YoeB is a bacterial protein annotated as a putative mRNA interferase. The site considered here is a helical face and the strands beside it, where hydrophobic side chains lie among charged and polar ones.

Target sequence: MNYTWEITNEAQLHFDFWSNSNNKSILRKIEKLVKEIDNSPRIGIGKPELLKRDLSGYWSRRINSEHRFVYHINDKDMIITIVSLRFHY

The binder is a nanobody (VHH), numbered sequentially along its chain rather than by an antibody scheme.

Starting sequence: QVQLVESGGGLVRTGGSLRLSCAASGSYVSIFEAKWYRQAPGLQREWIATINFQGNTDYASSVEGRFTGSRENEETVYLYLNNLEPEDTAVYYCEVRILLSRNRYWGQGTQVTVSS

This is the structural model for those sequences.
């Protein structure tokens, strides 16, 4: 089942950072993660992890050793919201 | 910078078919969502189809069953126009959203002319 995708203002700034810095490897990894998550939001590449504490209910995938793809899954409304594309929690 | 080029328009007889192409190019491009519009002389631009990054499609009732959208790859989508009628004469435009960006890009359009 396919989701509607949303992005927070903060995550949009992170995406713009990668685009403006000409970091194609990170952008291609983000693209692969988006496609994987849309098909299987809780399993797949990037070591999916359910976050805890202040980020309980959020999921994380590795972009690389330094950066994480952090997202929320709303299965009731079929919405995935990207909340961060830089750093890790 | 993203550039978007529509192509594949032309002159065709009533009942004919065309394949329109929407191709994005630039330093980084991955079409997340493509929307097709058309504008006949003297009329407002009309939405006709959406193709998302999964390949799922949605159509305006005016073209459903006759037009089919598809993705070739991350940079290119098609719109197949079948059973064309003179009323389908218009400039056809593609609007794209690149991977997760809120920015939208448009091409210059491709003319479709359907003769009796």
């Amino acid at each position: 089942m396919n989701y509607t995708w949303e992005i927070t203002n903060e995550a949009q700034l992170h995406f713009d950072f990668w685009s403006n810095s000409n970091n194609k490897s990170i952008l291609r990894k983000i693209e692969k993660l988006v496609k994987e998550i849309d098909n299987s939001p809780r399993i797949g590449i990037g070591k999916p992890e359910l976050l805890k504490r202040d980020l309980s209910g959020y999921w994380s995938r590795r972009i690389n050793s330094e950066h994480r793809f952090v997202y929320h899954i709303n299965d009731k409304d079929m919405i995935i919201t990207i909340v961060s594309l830089r750093f890790h929690y | 910078q993203v550039q978007l080029v529509e192509s594949g328009g032309g002159l065709v007889r009533t009942g004919g078919s065309l394949r329109l192409s929407c191709a994005a190019s630039g330093s980084y491009v991955s079409i997340f969502e493509a929307k097709w519009y058309r504008q006949a002389p003297g009329l407002q631009r009309e939405w006709i189809a959406t193709i998302n990054f999964q390949g799922n499609t949605d159509y305006a009732s005016s073209v459903e069953g006759r037009f089919t959208g598809s993705r070739e790859n991350e940079e290119t989508v098609y719109l197949y126009l079948n059973n064309l009628e003179p009323e389908d004469t218009a400039v056809y435009y593609c609007e794209v959203r690149i991977l997760l960006s809120r920015n939208r890009y448009w091409g210059q359009g491709t003319q479709v002319t359907v003769s009796s």

All structures and outcomes here are computed rather than measured, so every statement about binding is a prediction from a modeled interface.

At the start, the binder's CDR1 hydrogen bonds to target E31, CDR2 covers target V34, K35 and D38, and CDR3 reaches target I7, F15 and I82. Each variant is compared with the parent, the best design so far, and its mutations are kept only if it improves on that parent.

Variant 1 changes F to Y at position 53 and R to Q at position 102, and the predicted effect is negative. In the parent, F53 of CDR2 rests against target V34, K35 and D38, while R102 of CDR3 forms hydrogen bonds with target I7, N9 and Q12. An added hydroxyl may fit poorly, or the shorter glutamine may miss its partners, but the variant has no reliable pose to distinguish these possibilities.

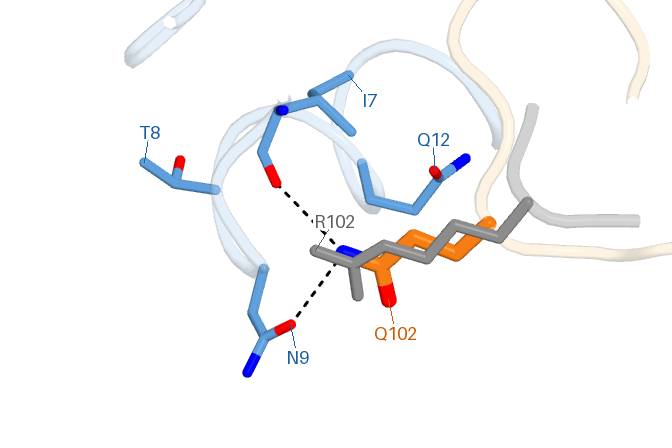
R to Q at position 102 near target I7, N9 and Q12, with the old side chain gray, the new one orange and target residues blue. The close-ups each come from a single predicted structure, whose polar contacts are dashed; the text counts only contacts that most of the models share.

Variant 2 combines F to M at position 53, Q to N at position 54 and S to H at position 101, and is predicted to diminish binding greatly. It removes the F53 ring, shortens the side chain that hydrogen bonds to target D38, and enlarges a CDR3 residue that only grazes target Q12. Lost aromatic packing is a plausible cause, although the complex is uncertain and no mutation is isolated.

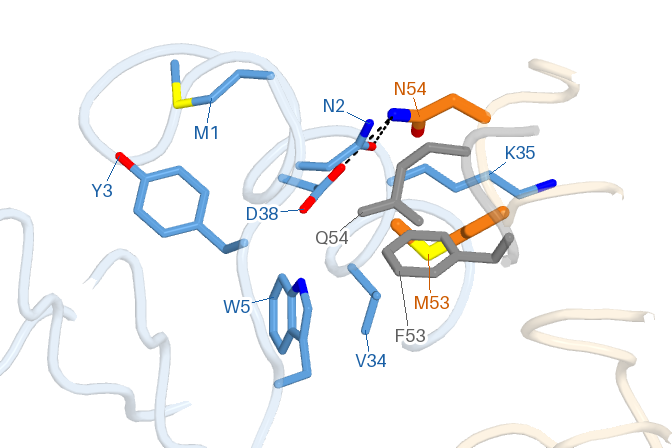
F to M at position 53 and Q to N at position 54, with target W5, V34, K35 and D38.

In variant 3, Y to L at position 28 and R to F at position 97 have a strongly negative predicted effect. Y28 in CDR1 lies against target L27 and hydrogen bonds to target E31, whereas R97 in CDR3 hardly reaches target W5. Leucine cannot supply that hydrogen bond, which may contribute, but no dependable pose emerges and either mutation could be responsible.

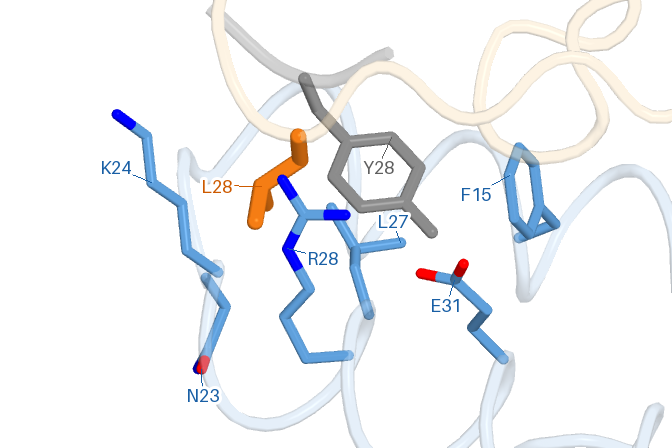
Y to L at position 28, laid onto the parent's pose, near target F15, L27 and E31.

Variant 4, L to E at position 99, is predicted to diminish binding sharply. This CDR3 leucine contacts target F15, E31 and V34. The variant cannot be placed with confidence, probably because it brings a carboxylate onto a largely hydrophobic surface and next to another negative charge.

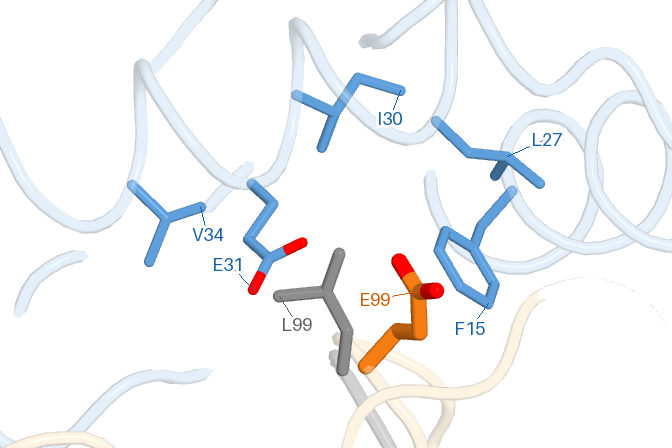
L to E at position 99, with target F15, E31 and V34.

Variant 5 changes N to I at position 56, with an essentially neutral predicted effect. The CDR2 asparagine hydrogen bonds to target N2, and isoleucine merely brushes that residue. This bond to a target loop therefore seems to contribute little. The parent is retained.

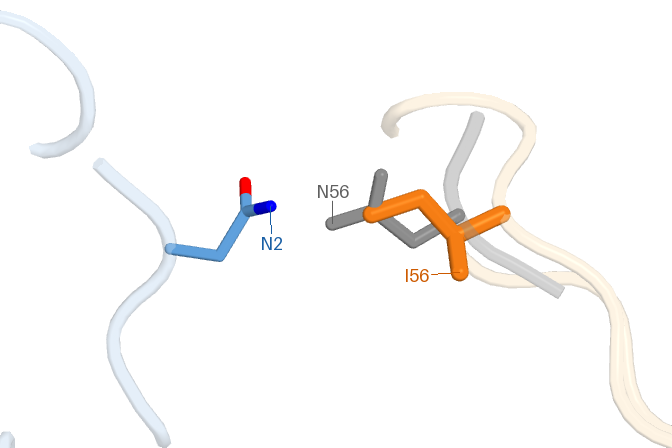
N to I at position 56, beside target N2.

For variant 6, S to R at position 101, the predicted effect is negative. The serine makes only marginal contact with target Q12, and the arginine variant has no well-defined pose. A long, charged side chain may be awkward in this version of CDR3, though the contacts give no clear explanation.

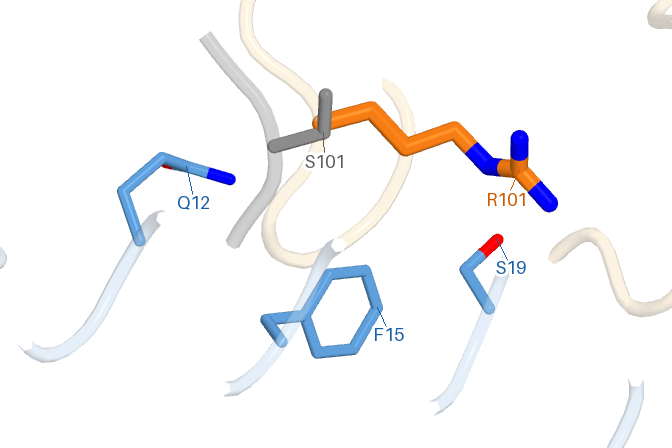
S to R at position 101, near target Q12, F15 and S19.

Variant 7, Y to N at position 28, is predicted to diminish binding. Asparagine can form hydrogen bonds, but it is probably too short to reproduce the way tyrosine both covers target L27 and reaches target E31. Its own placement is uncertain.

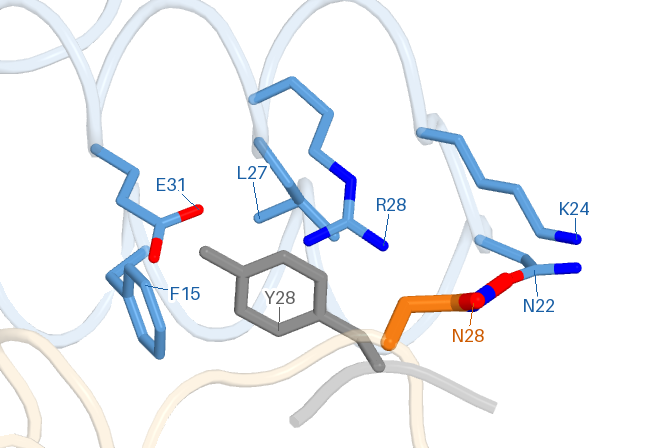
Y to N at position 28, with target F15, L27, R28 and E31.

Changing S to R at position 30 gives variant 8 a negative predicted effect. The small CDR1 serine hydrogen bonds to target E31. Arginine would complement that charge in principle, yet no convincing pose results. Its bulk, or repulsion from nearby target R28, may outweigh the attraction.

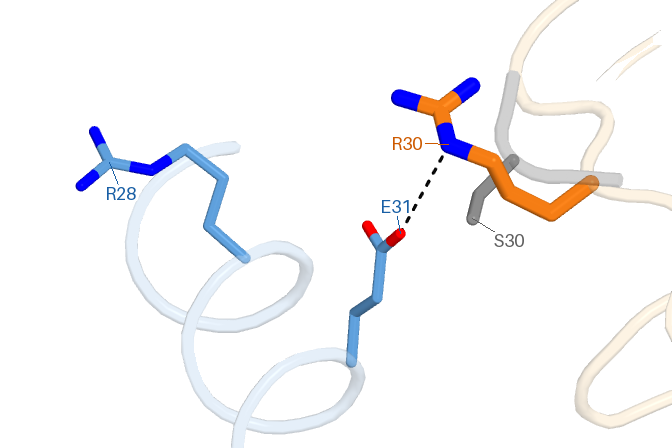
S to R at position 30, beside target R28 and E31.

Variant 9 pairs N to R at position 56 with L to Y at position 99 and is predicted to boost binding. R56 keeps the hydrogen bond to target N2, lies against that residue and adds a salt bridge to target D38. Y99 still covers target E31 and V34, though it gives up leucine's contact with target F15. The new charge pair is an appealing explanation, but the larger ring may also help. Both mutations enter the new parent.

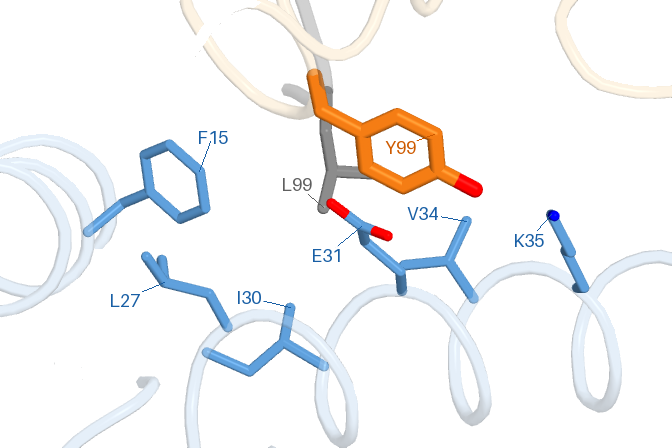
L to Y at position 99, with target F15, E31, V34 and K35.

Variant 10 carries N to D at position 52, Q to N at position 54 and L to F at position 100, and the predicted effect is positive. Position 52 in CDR2 has no persistent target contact before or after. N54 preserves the hydrogen bond to target D38 and leans against target K35, whose backbone the glutamine had bonded. In CDR3, F100 retains leucine's contacts with target V34 and I82, extends to target I7 and F15, and hydrogen bonds through its backbone to target Q12.

Meanwhile, binder R102 loses its hydrogen bonds to target I7 and Q12 and its contact with target N9. Fuller coverage of the hydrophobic patch may more than repay that loss, although the credit cannot be divided among the mutations. All three are carried forward.

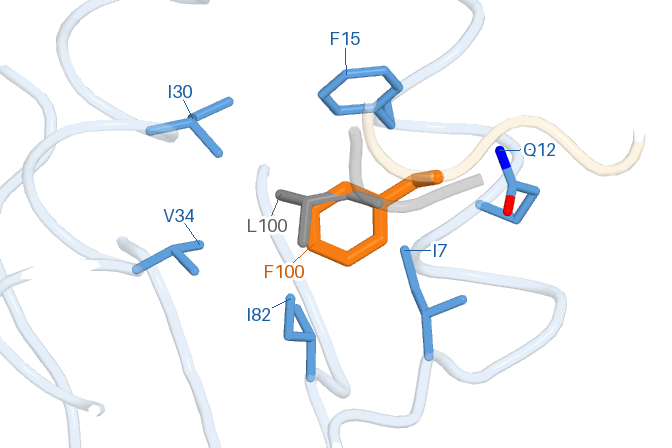
L to F at position 100, among target I7, Q12, F15, V34 and I82.

Variant 11, F to P at position 32, has a strongly negative predicted effect. In the current parent this CDR1 residue only skims target W5, so lost contact hardly explains the result or the lack of a reliable pose. Proline restricts the backbone and removes an amide hydrogen, and it may distort the loop.

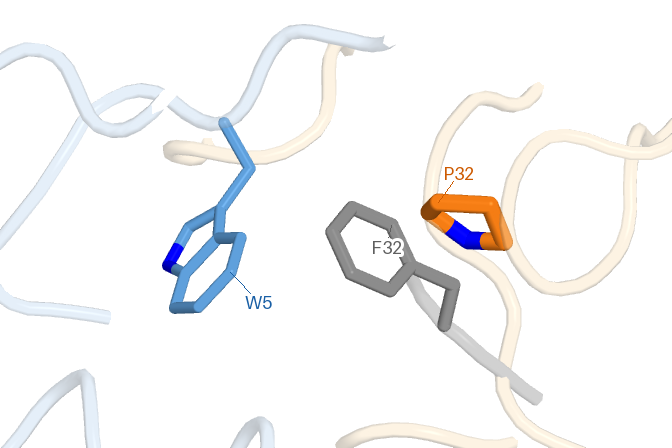
F to P at position 32, beside target W5.

Variant 12 introduces S to L at position 27, F to L at position 53 and F to S at position 100, which together are predicted to diminish binding severely. S27 in CDR1 is peripheral, just reaching target N22 and K24. By contrast, F53 covers target W5, V34, K35 and D38, and F100 covers target I7, F15, V34 and I82. Removing both rings probably strips away much of the hydrophobic interface, but the pose is unresolved and the individual costs are unknown.

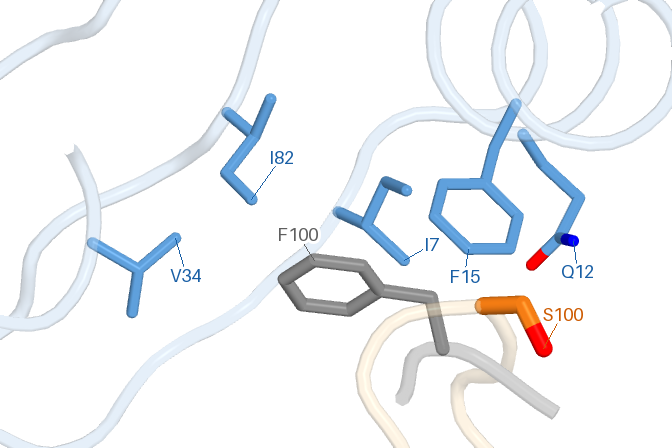
F to S at position 100, with target I7, F15, V34 and I82.

Variant 13 changes S to N at position 27, F to Y at position 53 and N to P at position 54, and the predicted effect is strongly negative. No trustworthy complex emerges. Proline cannot replace the hydrogen bond from N54 to target D38 and may reshape CDR2. Tyrosine at position 53 again appears in an unfavorable variant, but again alongside other mutations.

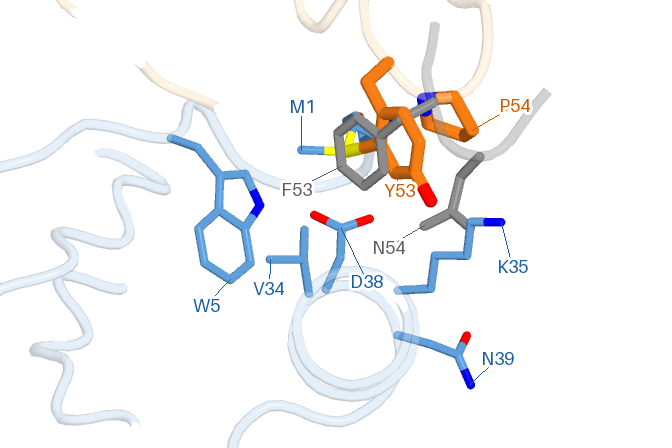
F to Y at position 53 and N to P at position 54, near target W5, V34, K35 and D38.

Variant 14 repeats S to R at position 101, and this time the mutation is predicted to boost binding. Neither residue holds a steady contact with the target, so direct interactions do not account for the gain. Since variant 6, the parent has acquired several mutations, including the adjacent Y99 and F100, which may alter how CDR3 accommodates arginine. A mutation's predicted effect can thus reverse with its background. R101 joins the parent.

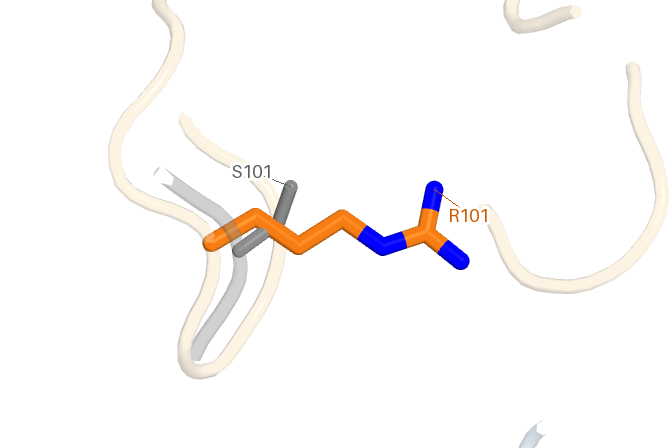
S to R at position 101, with no target residue close enough to be drawn.

Variant 15, Y to F at position 28, is predicted to diminish binding greatly. The parent's tyrosine lies against target F15, L27 and E31 and hydrogen bonds to E31. Phenylalanine keeps the contacts with F15 and L27 but loses both interactions with E31, while binder framework residue E74 now presses against that like-charged glutamate. Because the side chains differ only by a hydroxyl, this is good evidence that the hydrogen bond matters in the model.

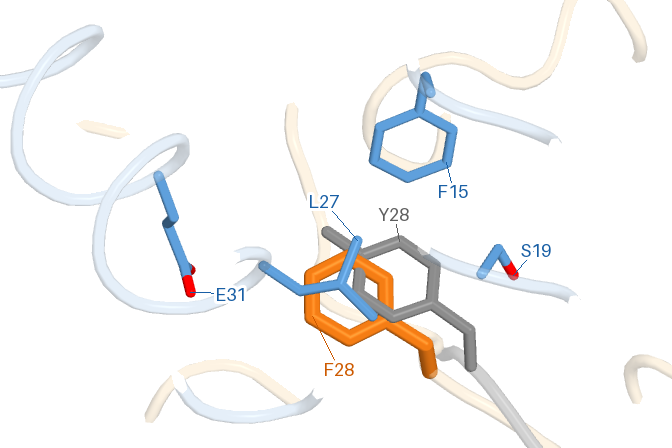
Y to F at position 28, with target F15, S19, L27 and E31.

In variant 16, N to F at position 54 has a large negative predicted effect. N54 by now hydrogen bonds to target D38 and N39 and to the backbone of target K35. A phenyl ring can make none of these bonds and may crowd the helix, which would explain why the variant finds no settled pose.

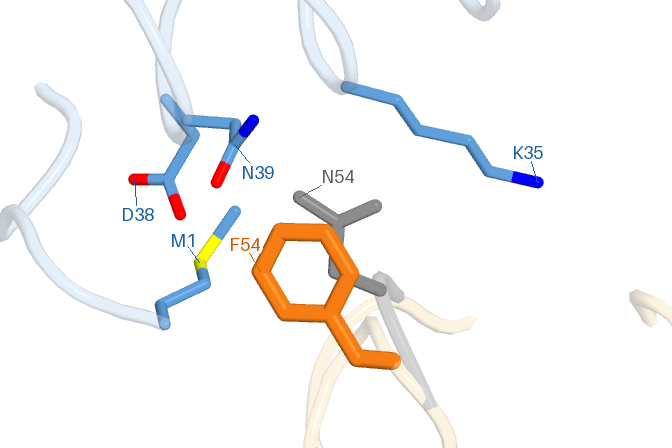
N to F at position 54, near target K35, D38 and N39.

Variant 17 changes F to Y at position 100 and is predicted to diminish binding sharply. F100 contacts target I7, F15 and I82, with a backbone hydrogen bond to target Q12. Y100 keeps only F15 of these partners and meets target S19 and L27 instead. CDR1 is also affected: Y28 loses its packing against target F15 and E31, and S30 loses a hydrogen bond to target R28. The hydrophobic patch apparently has no place for a hydroxyl, and the displaced ring may disturb its neighbors.

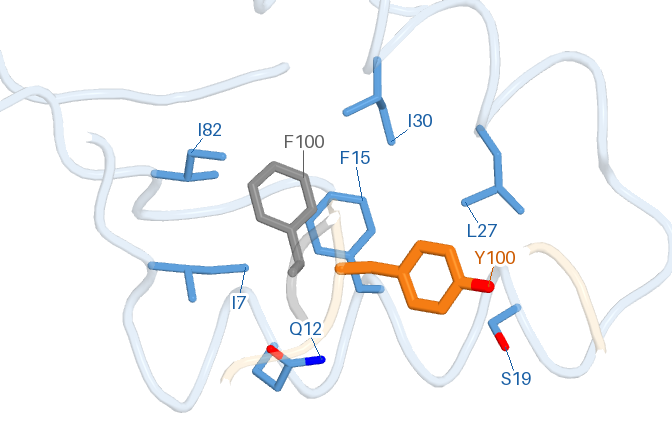
F to Y at position 100, with target I7, F15, S19, L27 and I82.

For variant 18, V to S at position 29, the predicted effect is positive. Neither side chain at this CDR1 position engages the target consistently, but binder R101 gains a hydrogen bond to target S19. The benefit is presumably indirect, perhaps through a small adjustment of the loops. The mutation is kept.

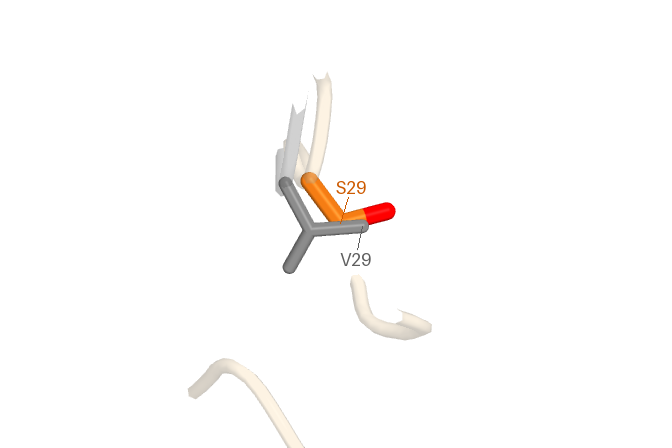
V to S at position 29, with no target residue near enough to be shown.

Variant 18 is the best design overall, with a confidently modeled interface and far better predicted binding than the start. It carries the new residues S29, D52, N54, R56, Y99, F100 and R101.

Final sequence: QVQLVESGGGLVRTGGSLRLSCAASGSYSSIFEAKWYRQAPGLQREWIATIDFNGRTDYASSVEGRFTGSRENEETVYLYLNNLEPEDTAVYYCEVRIYFRRNRYWGQGTQVTVSS

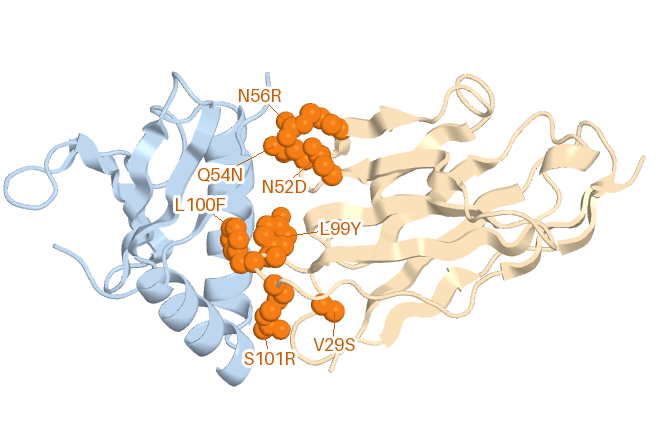
The whole final complex, with the target pale blue, the binder pale orange and side chains that differ from the start shown as orange spheres.

Against this target, the predictions favor an aromatic center bordered by well-placed polar groups. Binder F100 covers target W5, I7, F15, V34 and I82, while binder F53 and Y99 also gather around target V34. The choice of ring matters: position 100 favors phenylalanine for its nonpolar surroundings, whereas position 28 favors tyrosine, which both packs and hydrogen bonds to target E31.

Around this center, the favored design uses compact hydrogen bonding residues, S30 for target R28 and E31, and N54 for target K35, D38 and N39. Salt bridges link binder R56 to target D38, and framework E74 and E75 to target K35 and R28, respectively. Serine is favored at position 29, and arginine at position 101 only in the later background.

The predictions argue against an acid at position 99, arginine at position 30, a bulky nonpolar ring at position 54 and proline at position 32. Replacing F53 also looks risky, though it is only tested in combination. The subtlest changes to avoid are removing the hydroxyl at position 28 and adding one at position 100.